# Fitting a minibinder to transmembrane protein 254

How can a binder settle into one position on a mostly greasy surface? This site on transmembrane protein 254 from Episquamata consists largely of helices rich in aliphatic and aromatic side chains, with a few polar groups among them. A 93-residue minibinder meets it with two helices. All structures and binding outcomes here are computed rather than measured, so they may be mistaken.

Target sequence: MRDESIGREVARSRMAVVSASGDGSQRADTYFHLTRPFWMLLILFGMSYYGWAVFSPSTIPYKRIGPLGTFTKFLLENHETAFQIGYLIAWLIHIGEALYAYKLCKSKDITDSSTLTKWVLQTLLFGIASLYYLLIYKPQKKTK

Starting binder sequence: SNDGKLLFNAVGMILSFRAMILTMLAAEHELEEEAAAHPEGPPPEKVRGIEERALRILREQLRMFLYHLRQLYLIMEQRLAEKAAAEEGEPHN

Here is the predicted structure of the unmutated complex.
């Protein structure tokens, strides 16, 4: 006969981890996971700088930001259209990921409208760094 | 064309960076799952395996990112040389 105390210990550990792993107190229809602050800041800085270079290139202090400024100035002077298209592509990837996040929320029973808005906006801003947590989320089975 | 090569390499950098984010998040999740399954601590060999796989993939994606960045630098170097030659060689007609 299997040791019943081992089975209970494993079950208790799994229940404790589910409770503590950032999903412990959330209802299935309101599940939300915040993007890691490191990726939030890195992505915000990168997209903000890129947008600054696309929309207001004359105000960038190219000499003060070292090789990044030199490279940016080169791209704007010699390959402006390709530089601008790259920015558009980056945003199109984010938009596609945000639309997919909406679809995933629906399919995973995240139906609270405030929570849906949070996922779509977070994924729009942070892309795969946000979408990943929705991808790995496993909704709890209903008792019905 | 140089604009097409630039765009190809810019997209390559975006995708490589995206893959590095995914790899780091996936490794964190796998380590969290392993810790959850073992209250006294996850097996050291399994932890090491997860970390080694993640590092291998990260090195591959970083190599791809740097490859694309180098291609962009070479495009810049070529263009600057072409502009310098044109400025020295062209009279105003």
């Amino acid at each position: 006969m299997r040791d019943e105390s081992i089975g209970r210990e494993v079950a208790r550990s799994r229940m404790a981890v589910v409770s503590a792993s950032g999903d412990g107190s959330q209802r299935a229809d309101t599940y939300f996971h915040l993007t890691r602050p490191f990726w939030m800041l890195l992505i915000l800085f990168g997209m903000s700088y890129y947008g600054w270079a696309v929309f207001s290139p004359s105000t960038i202090p190219y000499k003060r930001i070292g090789p990044l400024g030199t490279f940016t100035k080169f791209l704007l002077e010699n390959h402006e259209t390709a530089f601008q298209i790259g920015y558009l592509i980056a945003w199109l990837i984010h938009i596609g990921e945000a639309l997919y996040a909406y679809k995933l929320c629906k399919s995973k029973d995240i139906t609270d409208s405030s929570t849906l808005t949070k996922w779509v906006l977070q994924t729009l801003l942070f892309g795969i760094a946000s979408l990943y947590y929705l991808l790995i989320y496993k909704p709890q089975k209903k008792t019905k | 064309s140089n604009d097409g090569k630039l765009l190809f390499n810019a997209v390559g950098m975006i995708l490589s960076f995206r893959a590095m984010i995914l790899t780091m998040l996936a490794a964190e999740h796998e380590l969290e799952e392993e810790a959850a399954a073992h209250p006294e601590g996850p097996p050291p060999e399994k932890v090491r395996g997860i970390e080694e796989r993640a590092l291998r993939i990260l090195r591959e994606q970083l190599r791809m990112f740097l490859y694309h960045l180098r291609q962009l630098y070479l495009i810049m170097e070529q263009r600057l040389a072409e502009k310098a030659a044109a400025e020295e060689g062209e009279p105003h007609n």

Every replacement is in the binder. Each variant is made from, and compared with, the incumbent, meaning the best design so far.

## Variant 1: R18→H

What happens when histidine replaces arginine at position 18 in helix 1?

Result: The variant scores far below the incumbent. R18 forms a salt bridge with target E97 and rests against target I128, whereas the histidine variant cannot be placed reliably. Histidine is shorter and usually uncharged, so it probably cannot sustain that pairing.

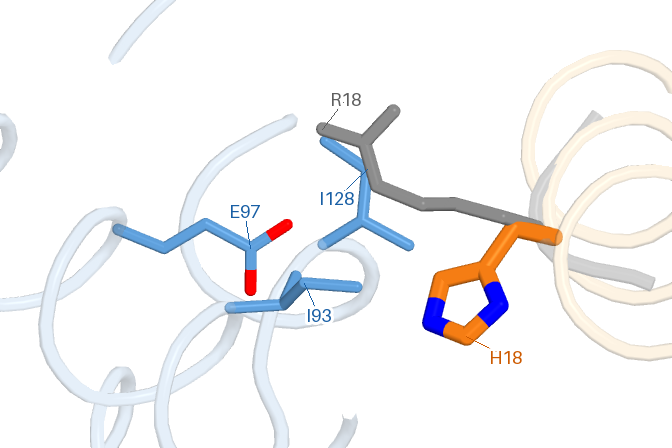
R18→H with target I93, E97 and I128, showing the old side chain in gray, the new one in orange and target residues in blue. Dashes in these pictures mark polar contacts in a single prediction; the text goes by what most predictions agree on, which may be fewer bonds.

## Variant 2: A26→Y

How does tyrosine fare in place of A26 in helix 1?

Result: It scores below the incumbent. The alanine methyl lies against target Y132, and with tyrosine the modelled complex becomes uncertain. There may be too little room for a second ring.

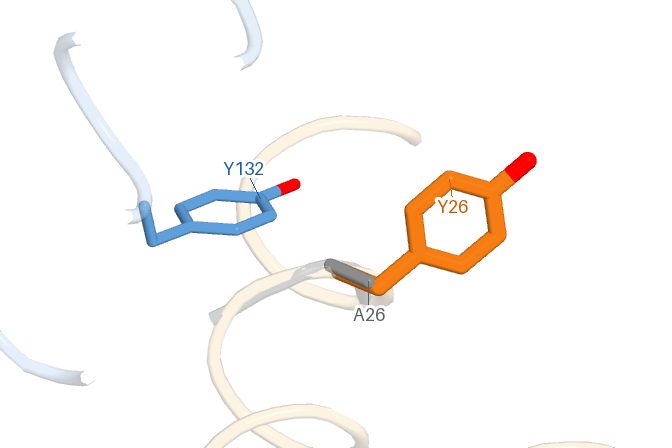
A26→Y beside target Y132, with the variant laid onto the earlier design's pose.

## Variant 3: R18→K

What follows from exchanging R18 for lysine?

Result: Lysine scores below arginine. No dependable binding arrangement emerges, leaving the contacts with target E97 and I128 in doubt. Since the positive charge remains, arginine's longer reach or broad guanidinium group may matter too.

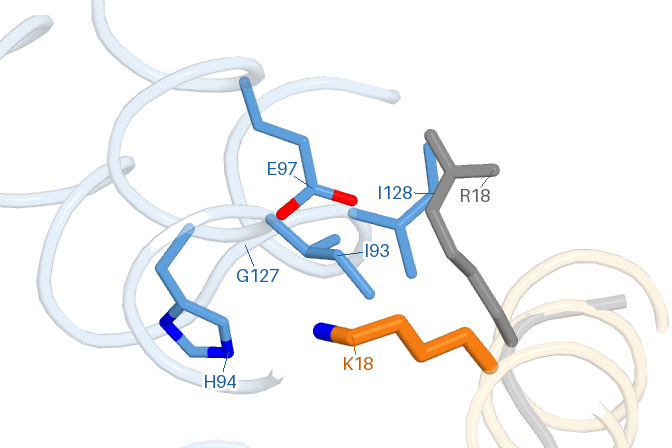
R18→K with target I93, H94, E97, G127 and I128.

## Variant 4: I21→T

How does threonine compare with I21 in helix 1?

Result: The replacement scores below the incumbent. I21 sits among target W39, I128 and A129, while the variant's placement is unclear. A smaller side chain bearing a hydroxyl plausibly suits this nonpolar patch less well.

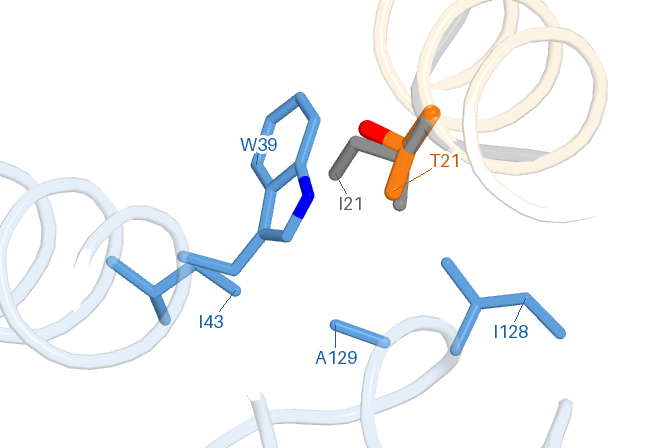
I21→T among target W39, I43, I128 and A129.

## Variant 5: A10→I and A36→S

What comes of pairing isoleucine at 10 with serine at 36, both in helix 1?

Result: Together they score far above the incumbent, and both are carried forward. Neither alanine has a consistent target contact, nor does S36, but I10 lightly brushes target Y50, A82, F83 and G86. Isoleucine may fill a hydrophobic gap, though its contacts are faint and neither replacement is tested alone.

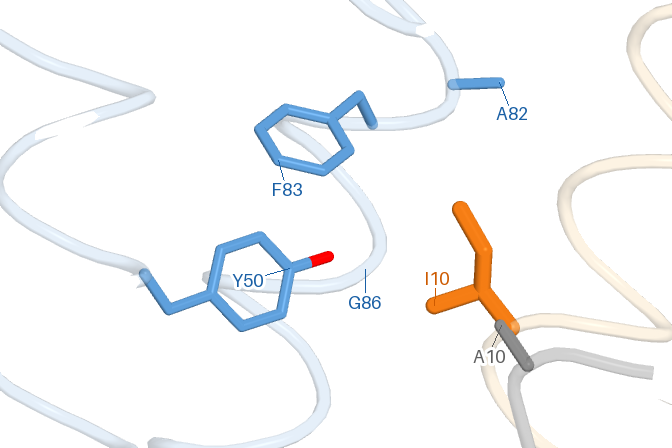
A10→I with target Y50, A82, F83 and G86.

## Variant 6: R18→H

With I10 and S36 in place, how does histidine at 18 fare?

Result: Again it scores far below the incumbent. Arginine still pairs with target E97 and touches I128, while histidine leaves the binder without a trustworthy position. The charge pair appears to matter in this background too.

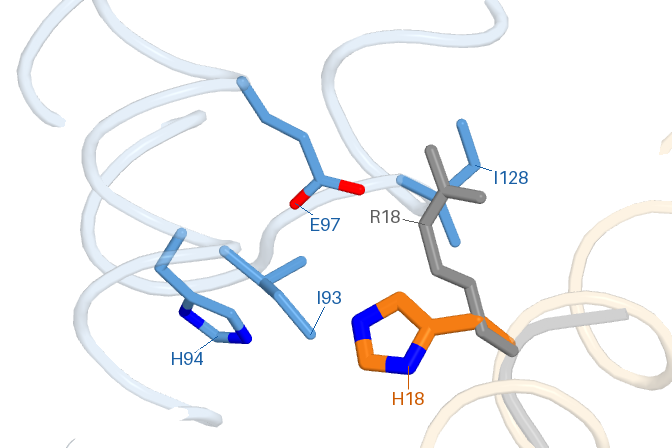
R18→H with target I93, H94, E97 and I128.

## Variant 7: L7→F and I75→W

What do phenylalanine at 7 in helix 1 and tryptophan at 75 in helix 2 do together?

Result: The pair scores far below the incumbent. Binder L7 lies against target I85 and I89, and binder I75 grazes target H79. The variant has no reliable placement. Either ring could crowd the interface, but their effects cannot be separated.

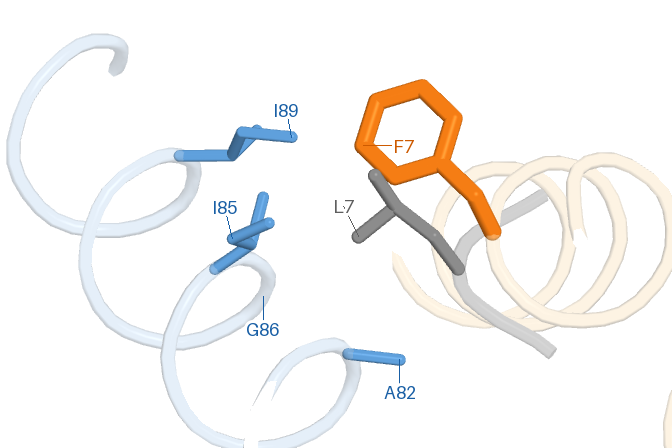
L7→F with target A82, I85, G86 and I89.

## Variant 8: D3→Y and R18→W

What if helix 1 takes tyrosine at 3 and tryptophan at 18?

Result: This design scores far below the incumbent. D3 hydrogen-bonds to target H79, and R18 meets target E97 and I128. Where the new rings would sit is uncertain. Tryptophan cannot form the salt bridge, a plausible cost, although D3→Y may contribute as well.

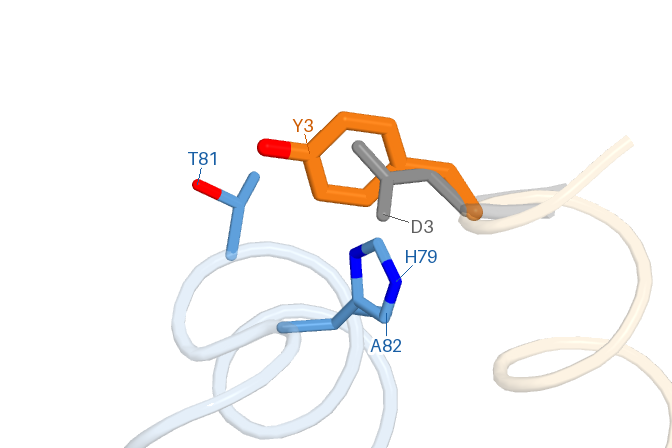
D3→Y with target H79, T81 and A82.

## Variant 9: R18→K and L69→W

How does lysine at 18 perform alongside tryptophan at 69 in helix 2?

Result: The combination scores far below the incumbent. K18 keeps the salt bridge to target E97 and the contact with I128, and also meets I93. W69 rests on target F71, as leucine does. Elsewhere, binder K83 loses its hydrogen bond to target N78. These modest changes do not clearly explain so large a drop or single out either replacement.

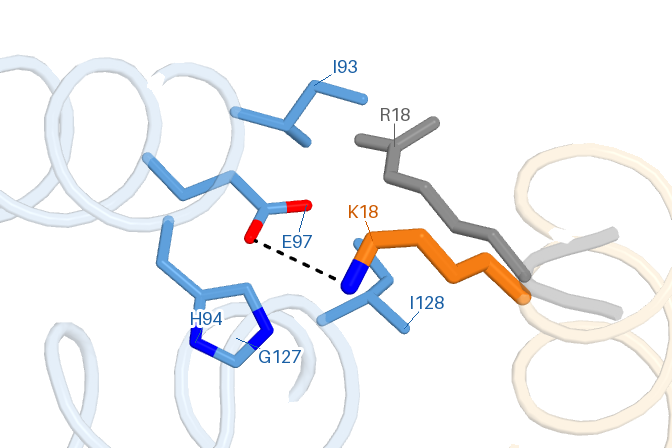
R18→K near target I93, H94, E97, G127 and I128.

## Variant 10: L7→W

What is the effect of tryptophan alone at position 7?

Result: Tryptophan scores far below leucine. L7 fits against target I85 and I89, but no convincing complex is predicted with W7. A broad, rigid ring probably fits poorly against this helix, a reading consistent with the variant containing F7.

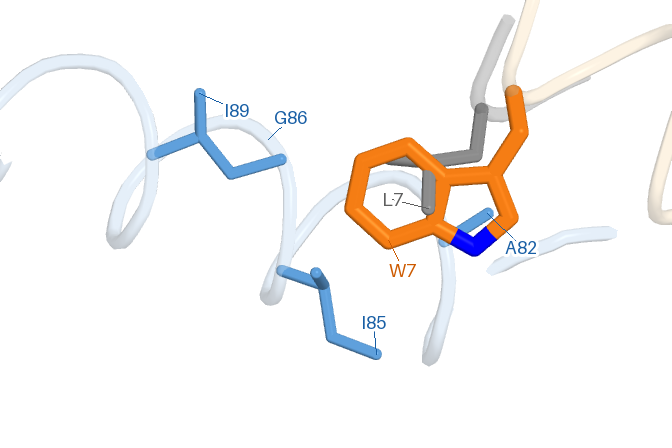
L7→W with target A82, I85, G86 and I89.

## Variant 11: R79→K

How does lysine compare with the binder's R79 in helix 2?

Result: The variant scores above the incumbent and takes its place. R79 contacts target N78, whereas K79 lies against both N78 and F74. Meanwhile, binder L80 loses its contact with target F74. The slimmer lysine may fit this spot more comfortably.

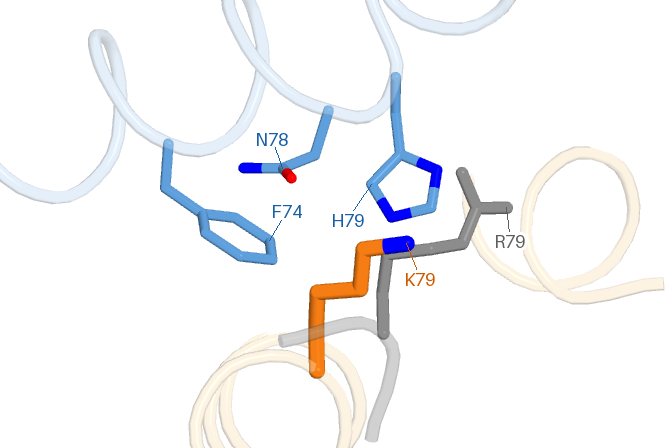
R79→K with target F74, N78 and H79.

## Variant 12: F17→Y

What happens when F17 in helix 1 becomes tyrosine?

Result: The design scores far below the incumbent. F17 presses against target L42, while Y17 only skims L42 and I43. Binder L25 gains a contact with target W39, evidently without compensating. The likely difficulty is a hydroxyl among hydrocarbon side chains that offer it no hydrogen bond.

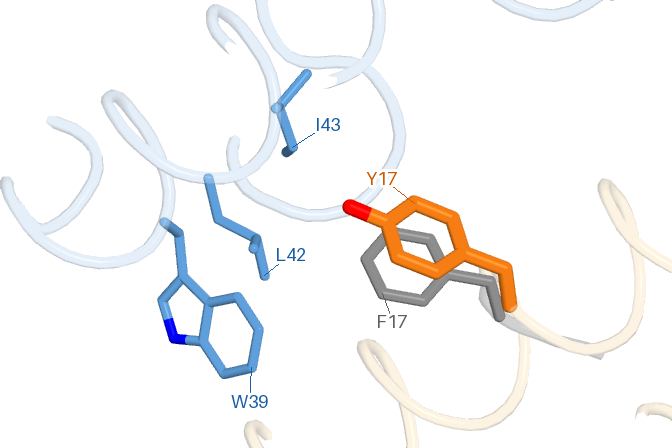
F17→Y with target W39, L42 and I43.

## Variant 13: K79→E

What does reversing the charge at binder position 79 with glutamate do?

Result: Glutamate scores above lysine and is carried forward. It keeps the contact with target F74 and trades N78 for target H79, which it both touches and hydrogen-bonds. That bond may outweigh the contacts lost between binder L6 and target A82, and between binder I14 and target A90.

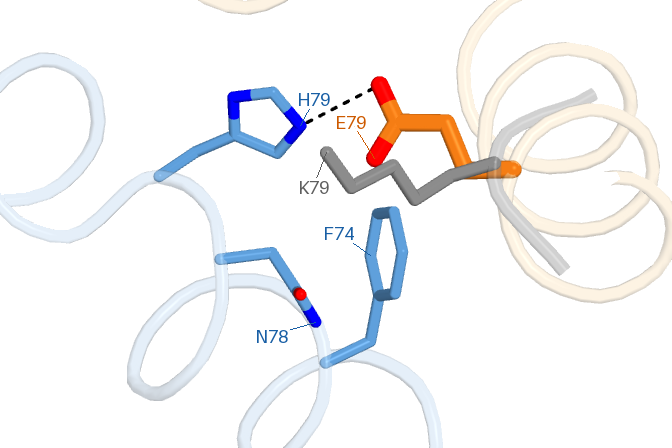
K79→E with target F74, N78 and H79.

## Variant 14: R18→H

How does histidine at 18 fare once the binder carries E79?

Result: It scores below the incumbent. This time the complex can be interpreted: H18 retains the contact with target I128 but lacks the salt bridge to E97. This supports the inference that packing supplies only part of arginine's contribution.

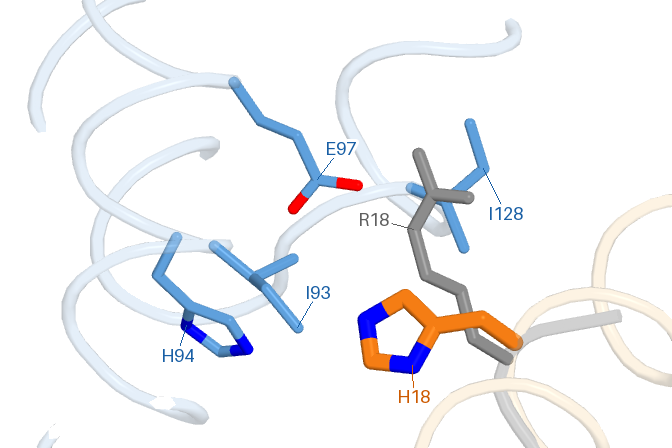
R18→H beside target I93, H94, E97 and I128.

## Variant 15: E79→I

What follows when isoleucine replaces the binder's E79?

Result: The variant scores far below the incumbent. I79 still touches target H79, but the hydrogen bond and the F74 contact disappear. Binder D3 and L6 also lose contact with target A82 and L75, respectively. The position seems to suit a flexible chain with a polar tip better than a branched hydrocarbon.

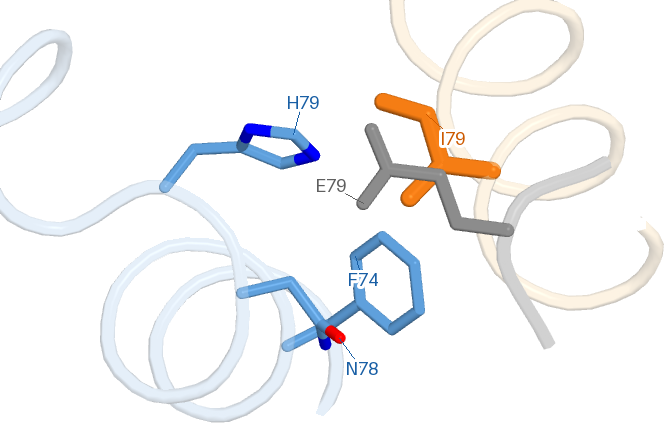
E79→I with target F74, N78 and H79.

## Variant 16: L72→F

How does phenylalanine compare with L72 in helix 2?

Result: The two score about level, so leucine stays. L72 only grazes target F71, whereas F72 settles against F71 and L75. Binder L6 gains target F74, and binder I10 gains target L75. The contacts do not explain why this extra packing brings no predicted benefit.

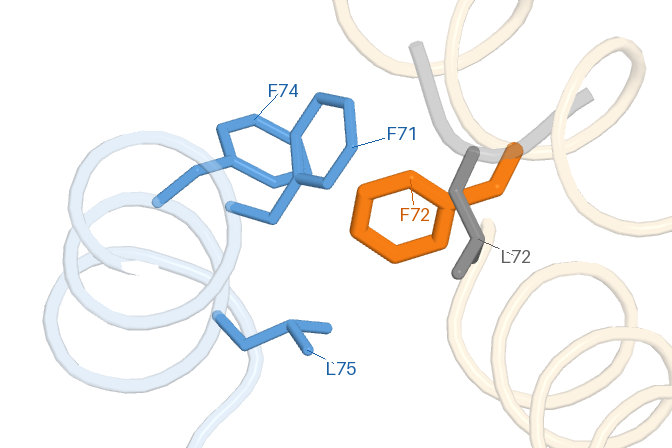
L72→F with target F71, F74 and L75.

## Variant 17: L6→V

What is the effect of shortening L6 in helix 1 to valine?

Result: Valine scores about the same and is not kept. L6 meets target L75 and H79, while V6 meets H79 and A82, and binder D3 loses its own contact with A82. One small hydrophobic contact appears to substitute for another.

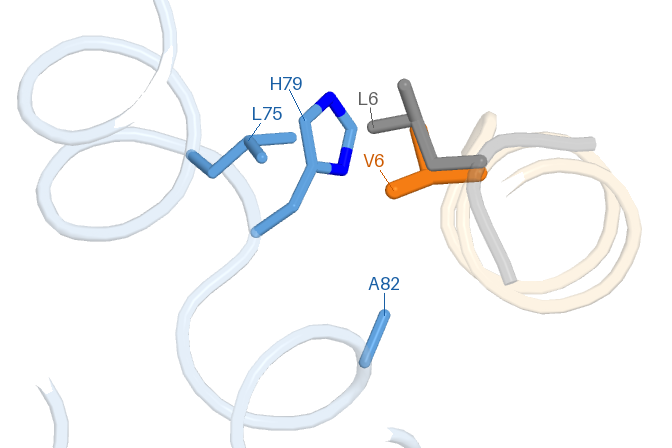
L6→V with target L75, H79 and A82.

## Variant 18: K83→R

What changes with arginine in place of K83 in helix 2?

Result: The variant scores roughly even with the incumbent, which keeps lysine. Both side chains hydrogen-bond to target N78, suggesting that either long donor serves.

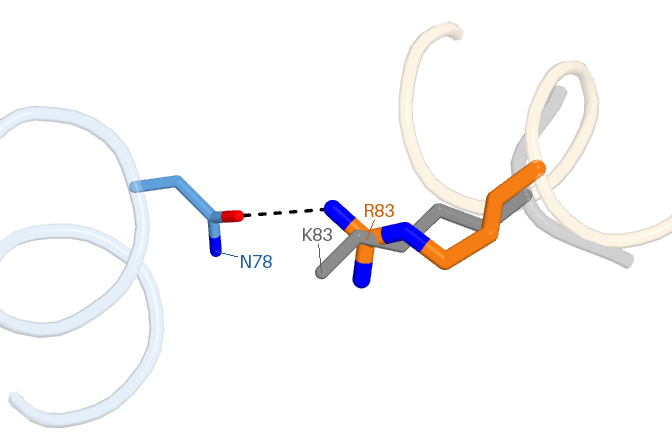
K83→R beside target N78.

## Variant 19: I14→W

How does tryptophan fare at position 14 in helix 1?

Result: It scores below the incumbent. I14 makes only glancing contact with target G86, A90 and I93. W14 lies against target M47, A90 and H94, and binder L7 gains target I89. These added contacts do not account for the decline, though accommodating the large ring may introduce strain.

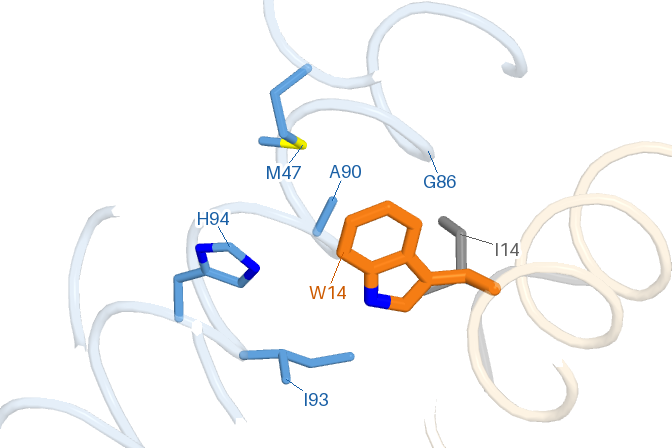
I14→W with target M47, G86, A90, I93 and H94.

## The best design

Variant 13 is the best of the series and scores far above the start, with a confidently predicted interface. It carries A10→I, A36→S and R79→E, the last by way of lysine.

Final binder sequence: SNDGKLLFNIVGMILSFRAMILTMLAAEHELEEEASAHPEGPPPEKVRGIEERALRILREQLRMFLYHLRQLYLIMEQELAEKAAAEEGEPHN

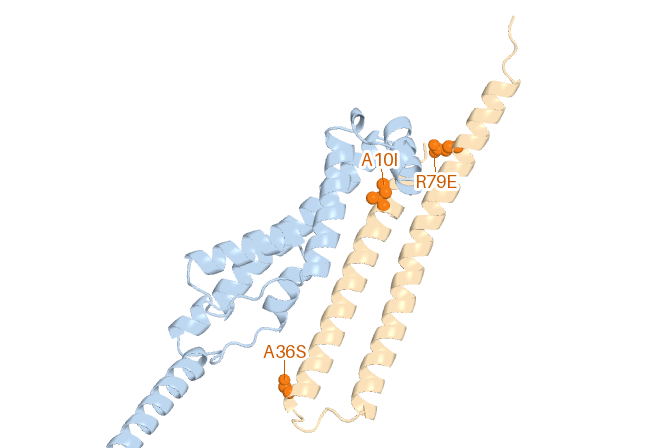
The whole final complex, with the target pale blue, the binder pale orange and side chains that differ from the start as orange spheres.

## What this target wants from a binder

The predictions favor a hydrophobic face on helix 1: L7 and V11 against target I85 and I89, F17 against target L42, and I21 among target W39, I43, I128 and A129. Binder L22, M24, L25 and a small A26 extend this face over target W39 and Y132. I10 and S36 are favored as a pair.

Among polar contacts, the predictions favor arginine at 18 facing target E97, and glutamate at 79 in helix 2 reaching target F74 and H79. Lysine or arginine at 83 serves target N78. Binder D3 and E28 pair with target H79 and R36, and binder Y73 and M76 cover target F71, though none of these four is tested alone.

Valine at 6 and phenylalanine at 72 are tolerated without predicted gain. The predictions argue against histidine or lysine at 18, hydroxyls at 17 or 21, large rings at 7, 14 or 26, and isoleucine at 79.